User: What surface does this minibinder cover on its target, an integrase DNA-binding domain-containing protein from Pseudomonadota?

Target sequence: MALTDIKVRTTKSTDKPFKLTDGQGMHLLINPNGSKYWRLQYRFEGKQKVLALGVYPIVSLGEARRKRDEAKKLVSDGIDPSEKKKVDKIEQSEALTFEAVARDWW

Starting binder sequence: SERIDRKFARLMENSPEAFRFMLNLMRRALNGEELEEEERELLIDFLRFLRRHPRIRRRFRRELRRIMAQ

Expert: The 70-residue helical binder covers two main patches. One combines the target's strand residues Tyr37, Arg39 and Val55 with a loop carrying Pro57 and Ile58. The other is the target's aromatic C-terminal stretch, including Phe98, Trp105 and Trp106. All structures and outcomes here are computed, and only experiments could confirm them.

User: What does Leu42Asn do in the binder's third helix?

Expert: It is strongly disfavored by the calculation. Leu42 rests against the target's Val55 and Ile58, and the mutant cannot be placed reliably. A polar amide probably suits those hydrocarbon side chains poorly. The starting design remains the reference, the best so far, on which each mutant is built and judged.

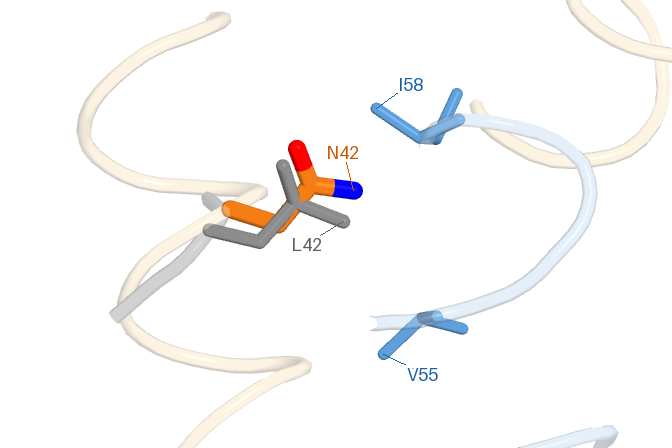
Leu42Asn with target Val55 and Ile58, showing the old side chain in gray, the new in orange and target residues in blue. Throughout, dashed lines are the polar contacts of just the one model drawn; the discussion ignores those that don't recur across predictions.

User: What about Arg3Ala with Arg61Lys?

Expert: The pair is predicted to be neutral and is not kept. Position 3, in the first helix, has no lasting target contact either way. In the fourth helix, lysine reproduces arginine's packing against target Trp105 and its hydrogen bond to that residue's backbone.

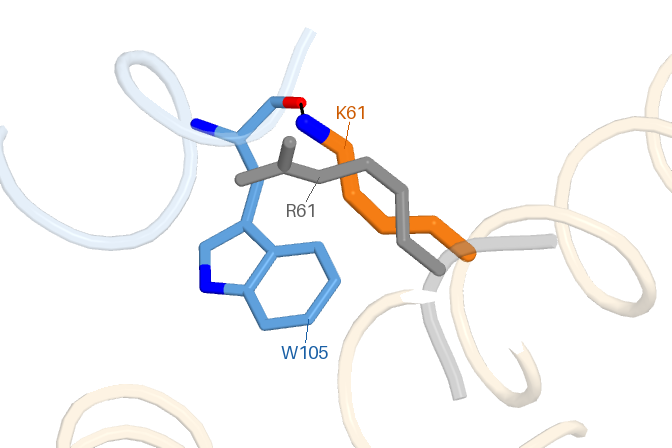
Arg61Lys beside target Trp105.

User: And Arg40Ile with Arg61Lys?

Expert: The calculation has no real preference, so the reference stays. Binder position 40 loses its contact with target Phe98, while Lys61 touches target Trp105 and Trp106 without the backbone hydrogen bond. Elsewhere, contacts with target Tyr56 and Val55 are lost, with no evident net cost.

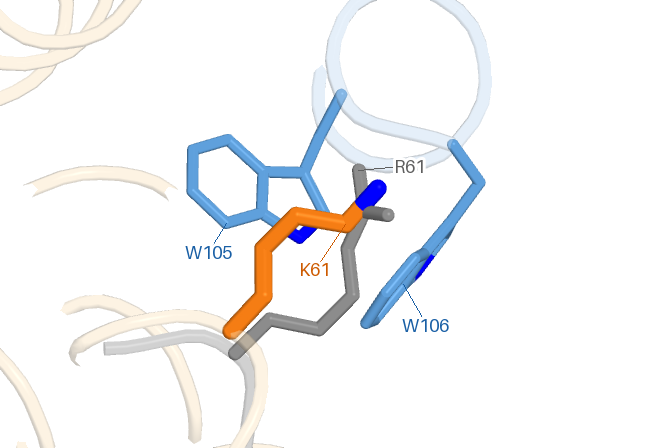
Arg61Lys with target Trp105 and Trp106.

User: How does Arg61Tyr fare alone?

Expert: Predicted affinity is about the same, and the swap is set aside. Tyrosine still lies against target Trp105 but makes no hydrogen bond to its backbone, suggesting that this bond is dispensable in the starting design.

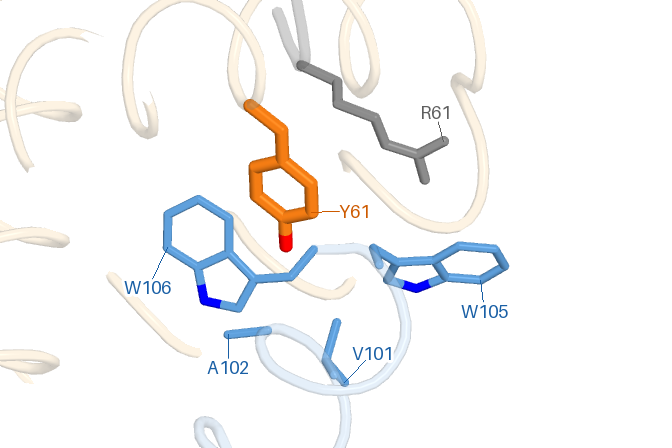
Arg61Tyr with target Val101, Ala102, Trp105 and Trp106.

User: What happens with Ala18Leu and Leu50Arg?

Expert: This mutant is a far poorer predicted binder, with no dependable bound structure. In the reference, Ala18 grazes target Pro57 and Ile58, and Leu50 leans on target Trp105. Leucine might crowd the loop, or arginine might put charge into a nonpolar contact, but the two effects cannot be separated.

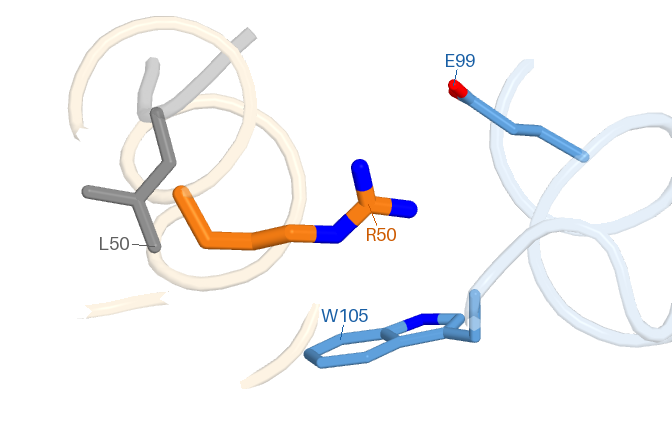
Leu50Arg with target Glu99 and Trp105.

User: How about Glu38Phe, Leu42Met and Leu64Trp?

Expert: Together they are expected to reduce affinity sharply, and the binding geometry becomes uncertain. Phenylalanine cannot replace Glu38's salt bridge to target Arg39. The other swaps reshape side chains that meet target Val55, Ile58 and Trp106, so lost charge pairing and poor fit are both plausible.

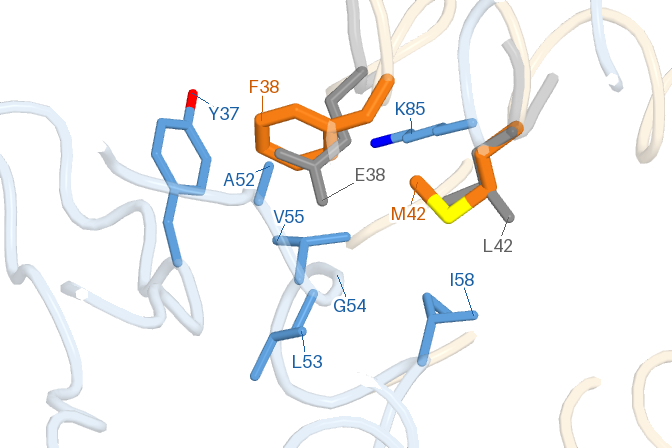
Glu38Phe and Leu42Met with target residues including Tyr37, Gly54, Val55 and Ile58.

User: What about Glu39Asp, Leu42Val and Leu64Asn?

Expert: This combination is favored by the calculation and becomes the reference. Asp39 keeps the hydrogen bond to target Tyr37 but loses the one to Ser35. Val42 retains target Ile58, which binder Phe8 now also meets, while Asn64 gives up target Trp106. Valine may be tolerated at 42 because, unlike asparagine, it is nonpolar. With so much contact lost, however, the gain has no clear explanation.

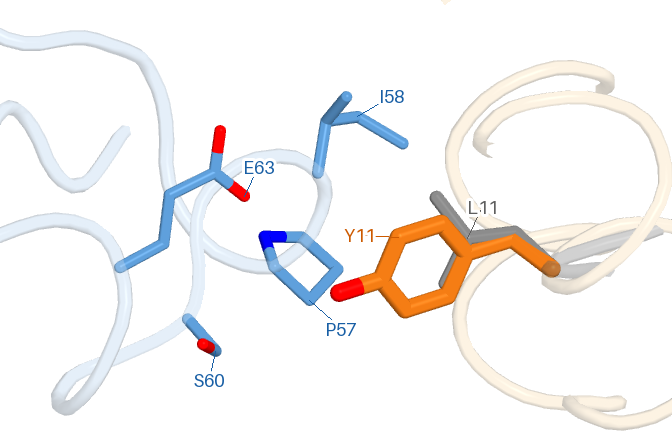
Glu39Asp and Leu42Val with target Ser35, Tyr37, Val55 and Ile58.

User: What does Leu11Tyr do in the first helix?

Expert: Made on the starting design and compared with it, this swap is predicted to be highly deleterious, so it is not carried forward. Leu11 sits against target Ile58, and the mutant has no trustworthy placement. A larger, rigid ring with a polar tip may not fit there.

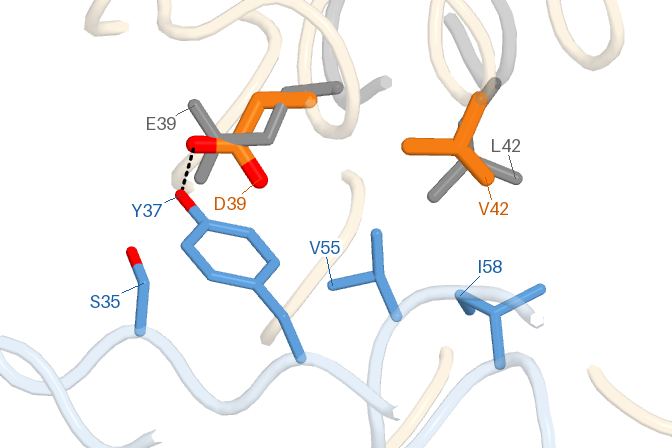
Leu11Tyr, overlaid on the earlier design's pose, with target Pro57, Ile58, Ser60 and Glu63.

User: What comes of Met26Lys with Glu36Met?

Expert: They are neither favored nor disfavored, and neither is retained. Lys26, in the second helix, still meets target Trp105, and Met36, in the following loop, still meets target Tyr37. Both contacts apparently accept a long, flexible side chain, charged or not.

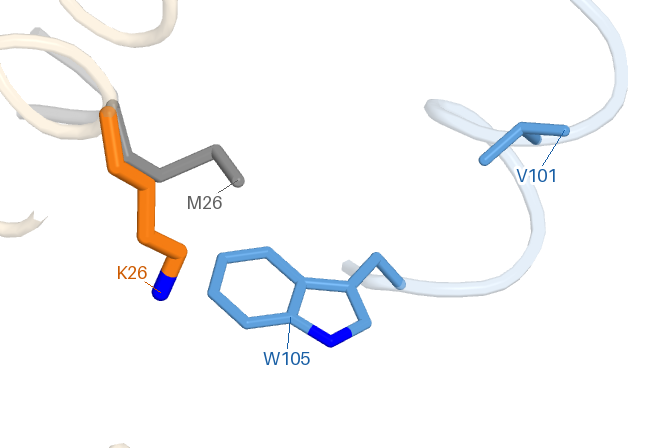
Met26Lys with target Val101 and Trp105.

User: And Phe21Thr with Arg61Lys?

Expert: This mutant is a better predicted binder, and both swaps enter the reference. In the second helix, Phe21 spans target Val55, Pro57 and Ile58, whereas the smaller threonine touches only Pro57. Lys61 adds contact with target Trp106 and a hydrogen bond to the Trp105 backbone. Binder Glu36 and Glu37 gain salt bridges to target Arg39 and Lys85, respectively. Less bulk at 21 might let these acids settle closer, but neither swap is tested alone.

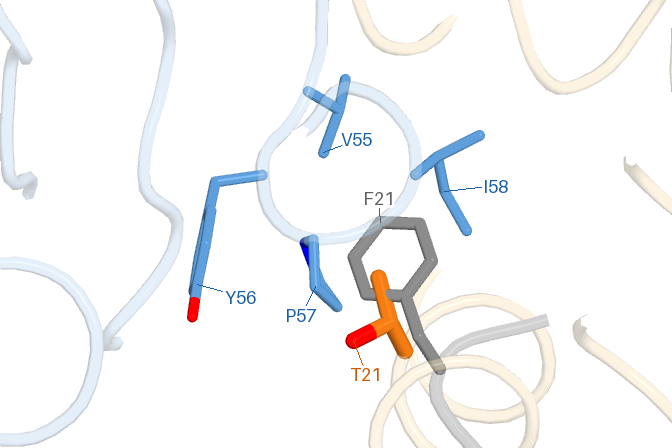
Phe21Thr with target Val55, Tyr56, Pro57 and Ile58.

User: How do Glu38Leu and Leu47Trp fare in the third helix?

Expert: The mutant is inferior by the score. Leu38 still covers the target's strands but loses the salt bridge to Arg39, and the bridges from binder Glu36 and Glu37 also vanish. Trp47 trades target Ala102 and Trp105 for Leu96 and a hydrogen bond to Asp104. The new contacts seemingly fail to repay those losses.

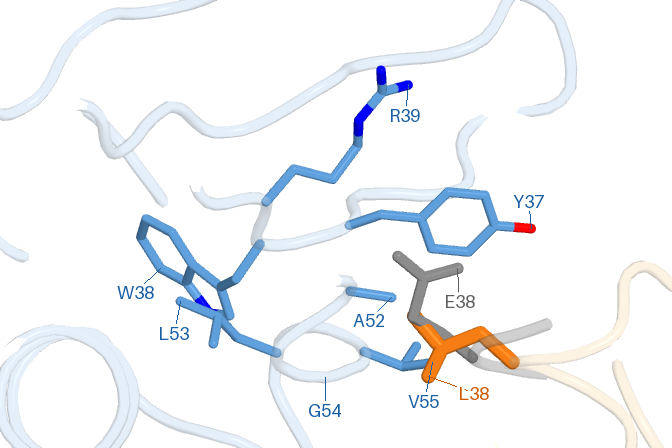
Glu38Leu with target residues including Tyr37, Arg39, Ala52 and Val55.

User: What about Lys7Arg, Asp39Glu and Lys61Glu?

Expert: The calculation heavily disfavors them. Arg7 keeps the salt bridge to target Glu63 but loses lysine's packing and backbone hydrogen bond at target Ile58. Glu61 loses the hydrogen bond to target Trp105, while Glu39 engages target Tyr37 as aspartate does. That points tentatively to positions 7 and 61.

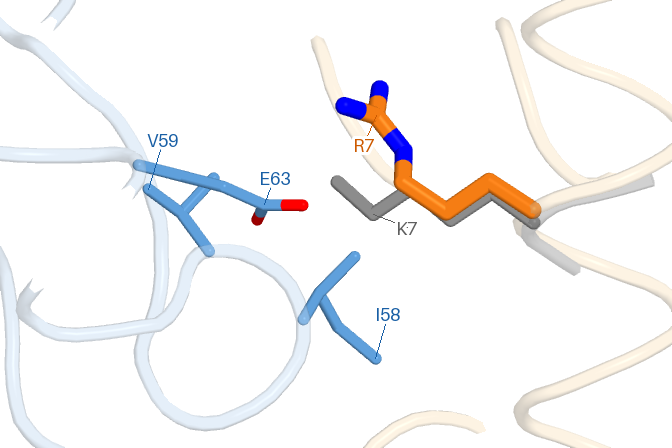
Lys7Arg with target Ile58, Val59 and Glu63.

User: What do Arg57Phe and Phe60Thr do in the fourth helix?

Expert: They are expected to reduce affinity greatly. Phe57 reaches target Val101, Asp104 and Trp105, where arginine only skims Trp105, and Thr60 hydrogen-bonds to that tryptophan. Yet Trp105 loses its contact with binder Leu47 and its bond to Lys61. Removing Phe60's broad aromatic face may cost more than the additions supply.

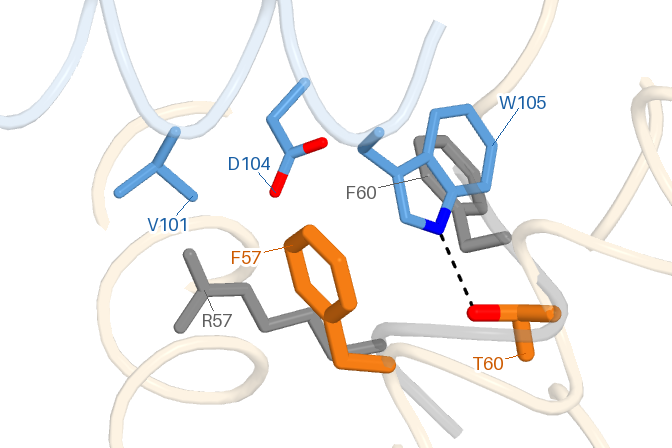
Arg57Phe and Phe60Thr, with the old binder overlaid on the new pose, beside target Val101, Asp104 and Trp105.

User: And Ala29Phe in the second helix?

Expert: It is predicted to be neutral, leaving the reference unchanged. Neither side chain consistently touches the target in this design, so the added ring appears to have nothing to grip.

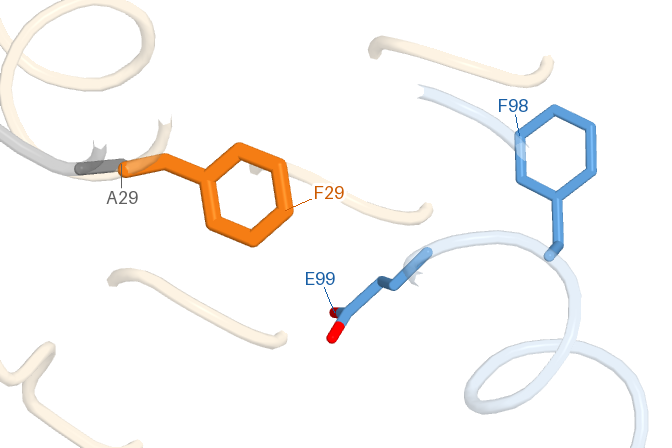
Ala29Phe with target Phe98 and Glu99.

User: How about Glu17Tyr with Ala18His?

Expert: The result is a much poorer predicted binder, whose position on the target is unresolved. In the reference, Glu17 lies against target Pro57, with Ala18 at the edge of the same loop. Both mutants that enlarge Ala18 fare badly, which suggests limited room, although each carries another swap.

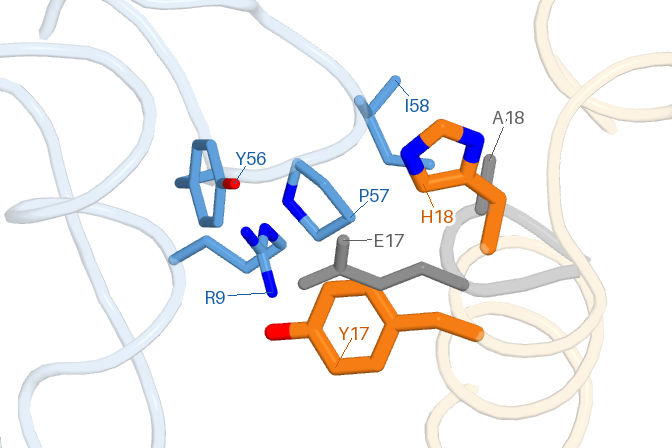
Glu17Tyr and Ala18His with target Arg9, Tyr56, Pro57 and Ile58.

User: What happens with Leu47His, Leu50Val and Arg51Glu?

Expert: The mutant is about level by the score and is not adopted. His47 keeps target Val101 but loses Ala102 and Trp105, Val50 still meets target Trp105, and Glu51 finds no regular partner. This end of the third helix seems to tolerate some trimming of its contacts.

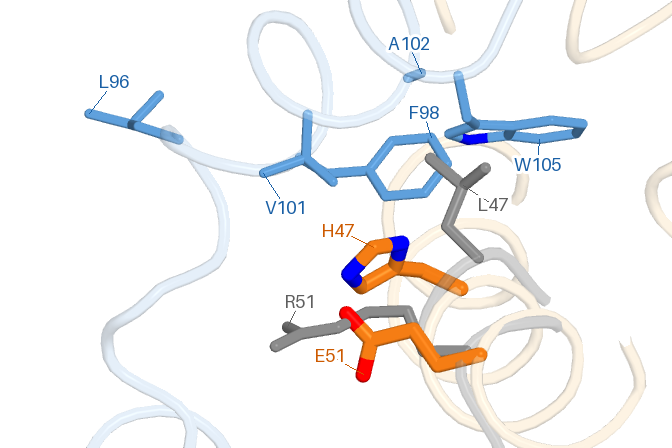
Leu47His and Arg51Glu with target Leu96, Phe98, Val101, Ala102 and Trp105.

User: What does Leu25Ile do in the second helix?

Expert: It is expected to enhance affinity and joins the reference. Leu25 makes no persistent target contact, and isoleucine only brushes target Val55. Branching nearer the backbone might adjust local packing, but so faint a contact does not explain the gain.

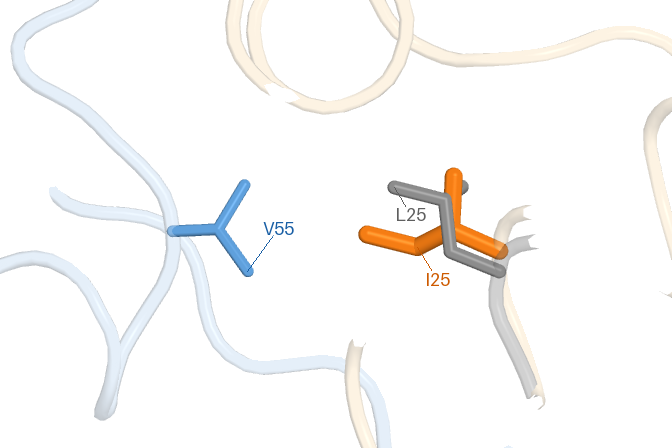
Leu25Ile beside target Val55.

User: And Asp39Leu, Arg48Leu and Arg51His?

Expert: These third-helix swaps are predicted to be strongly deleterious. Leu39 touches target Tyr37 and Val55, but its side chain cannot hydrogen-bond to the tyrosine. His51 loses the salt bridge that Arg51 makes to target Asp104 in this reference, while position 48 stays peripheral. Since an earlier mutant tolerates losing Arg51, position 39 is the likelier cause, though it is not isolated.

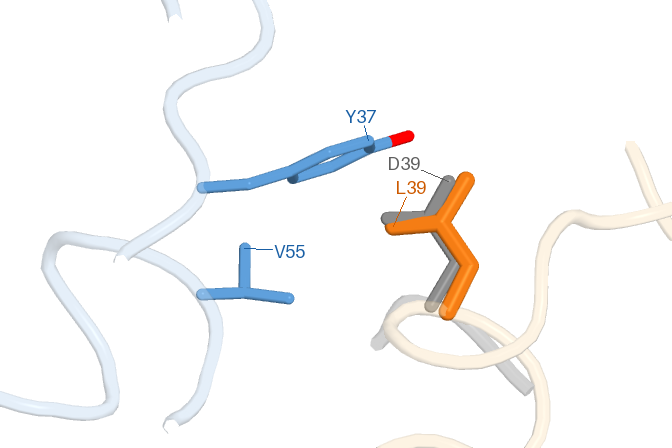
Asp39Leu with target Tyr37 and Val55.

User: Which design is best overall?

Expert: It carries Phe21Thr, Leu25Ile, Glu39Asp, Leu42Val, Arg61Lys and Leu64Asn. It is a far better predicted binder than the start, with a confidently modelled interface.

Its sequence: SERIDRKFARLMENSPEAFRTMLNIMRRALNGEELEEEDREVLIDFLRFLRRHPRIRRRFKRENRRIMAQ

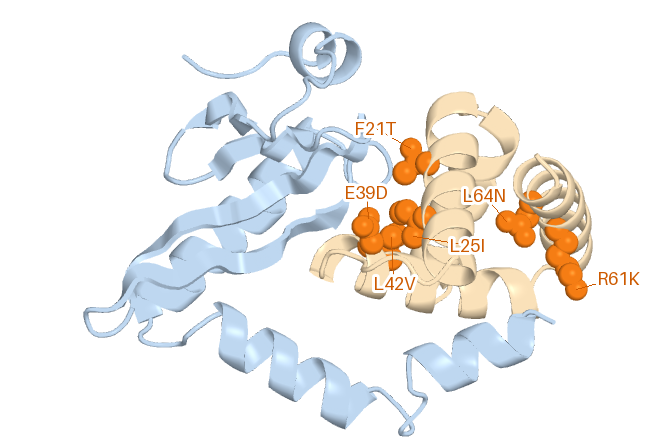
The whole final complex, with the target pale blue, the binder pale orange and side chains that differ from the start as orange spheres.

User: What does this target want from a binder?

Expert: Around the target's Pro57 and Ile58, the predictions favor modestly sized binder side chains: leucine at 11, alanine at 18, threonine at 21 and a compact nonpolar residue at 42, with isoleucine at 25 near target Val55. Binder Lys7 engages both the target's Ile58 backbone and Glu63.

Beside the strands, they favor acids. Binder Glu36 and Glu38 pair with target Arg39, Glu37 and Glu41 pair with target Lys85, and an acid at 39 hydrogen-bonds to target Tyr37.

At the aromatic end, they favor nonpolar cover: binder Leu35, Leu43 and Ile44 on target Phe98, and Leu47, Leu50 and Phe60 around target Trp105, supported by Lys61.

The calculations argue against asparagine at binder position 42 and tyrosine at 11. Less certainly, because these swaps come in combinations, they also argue against bulk at 17 and 18, hydrophobic replacements at 38 and 39, arginine at 7 or 50, glutamate at 61, and losing the ring at 60.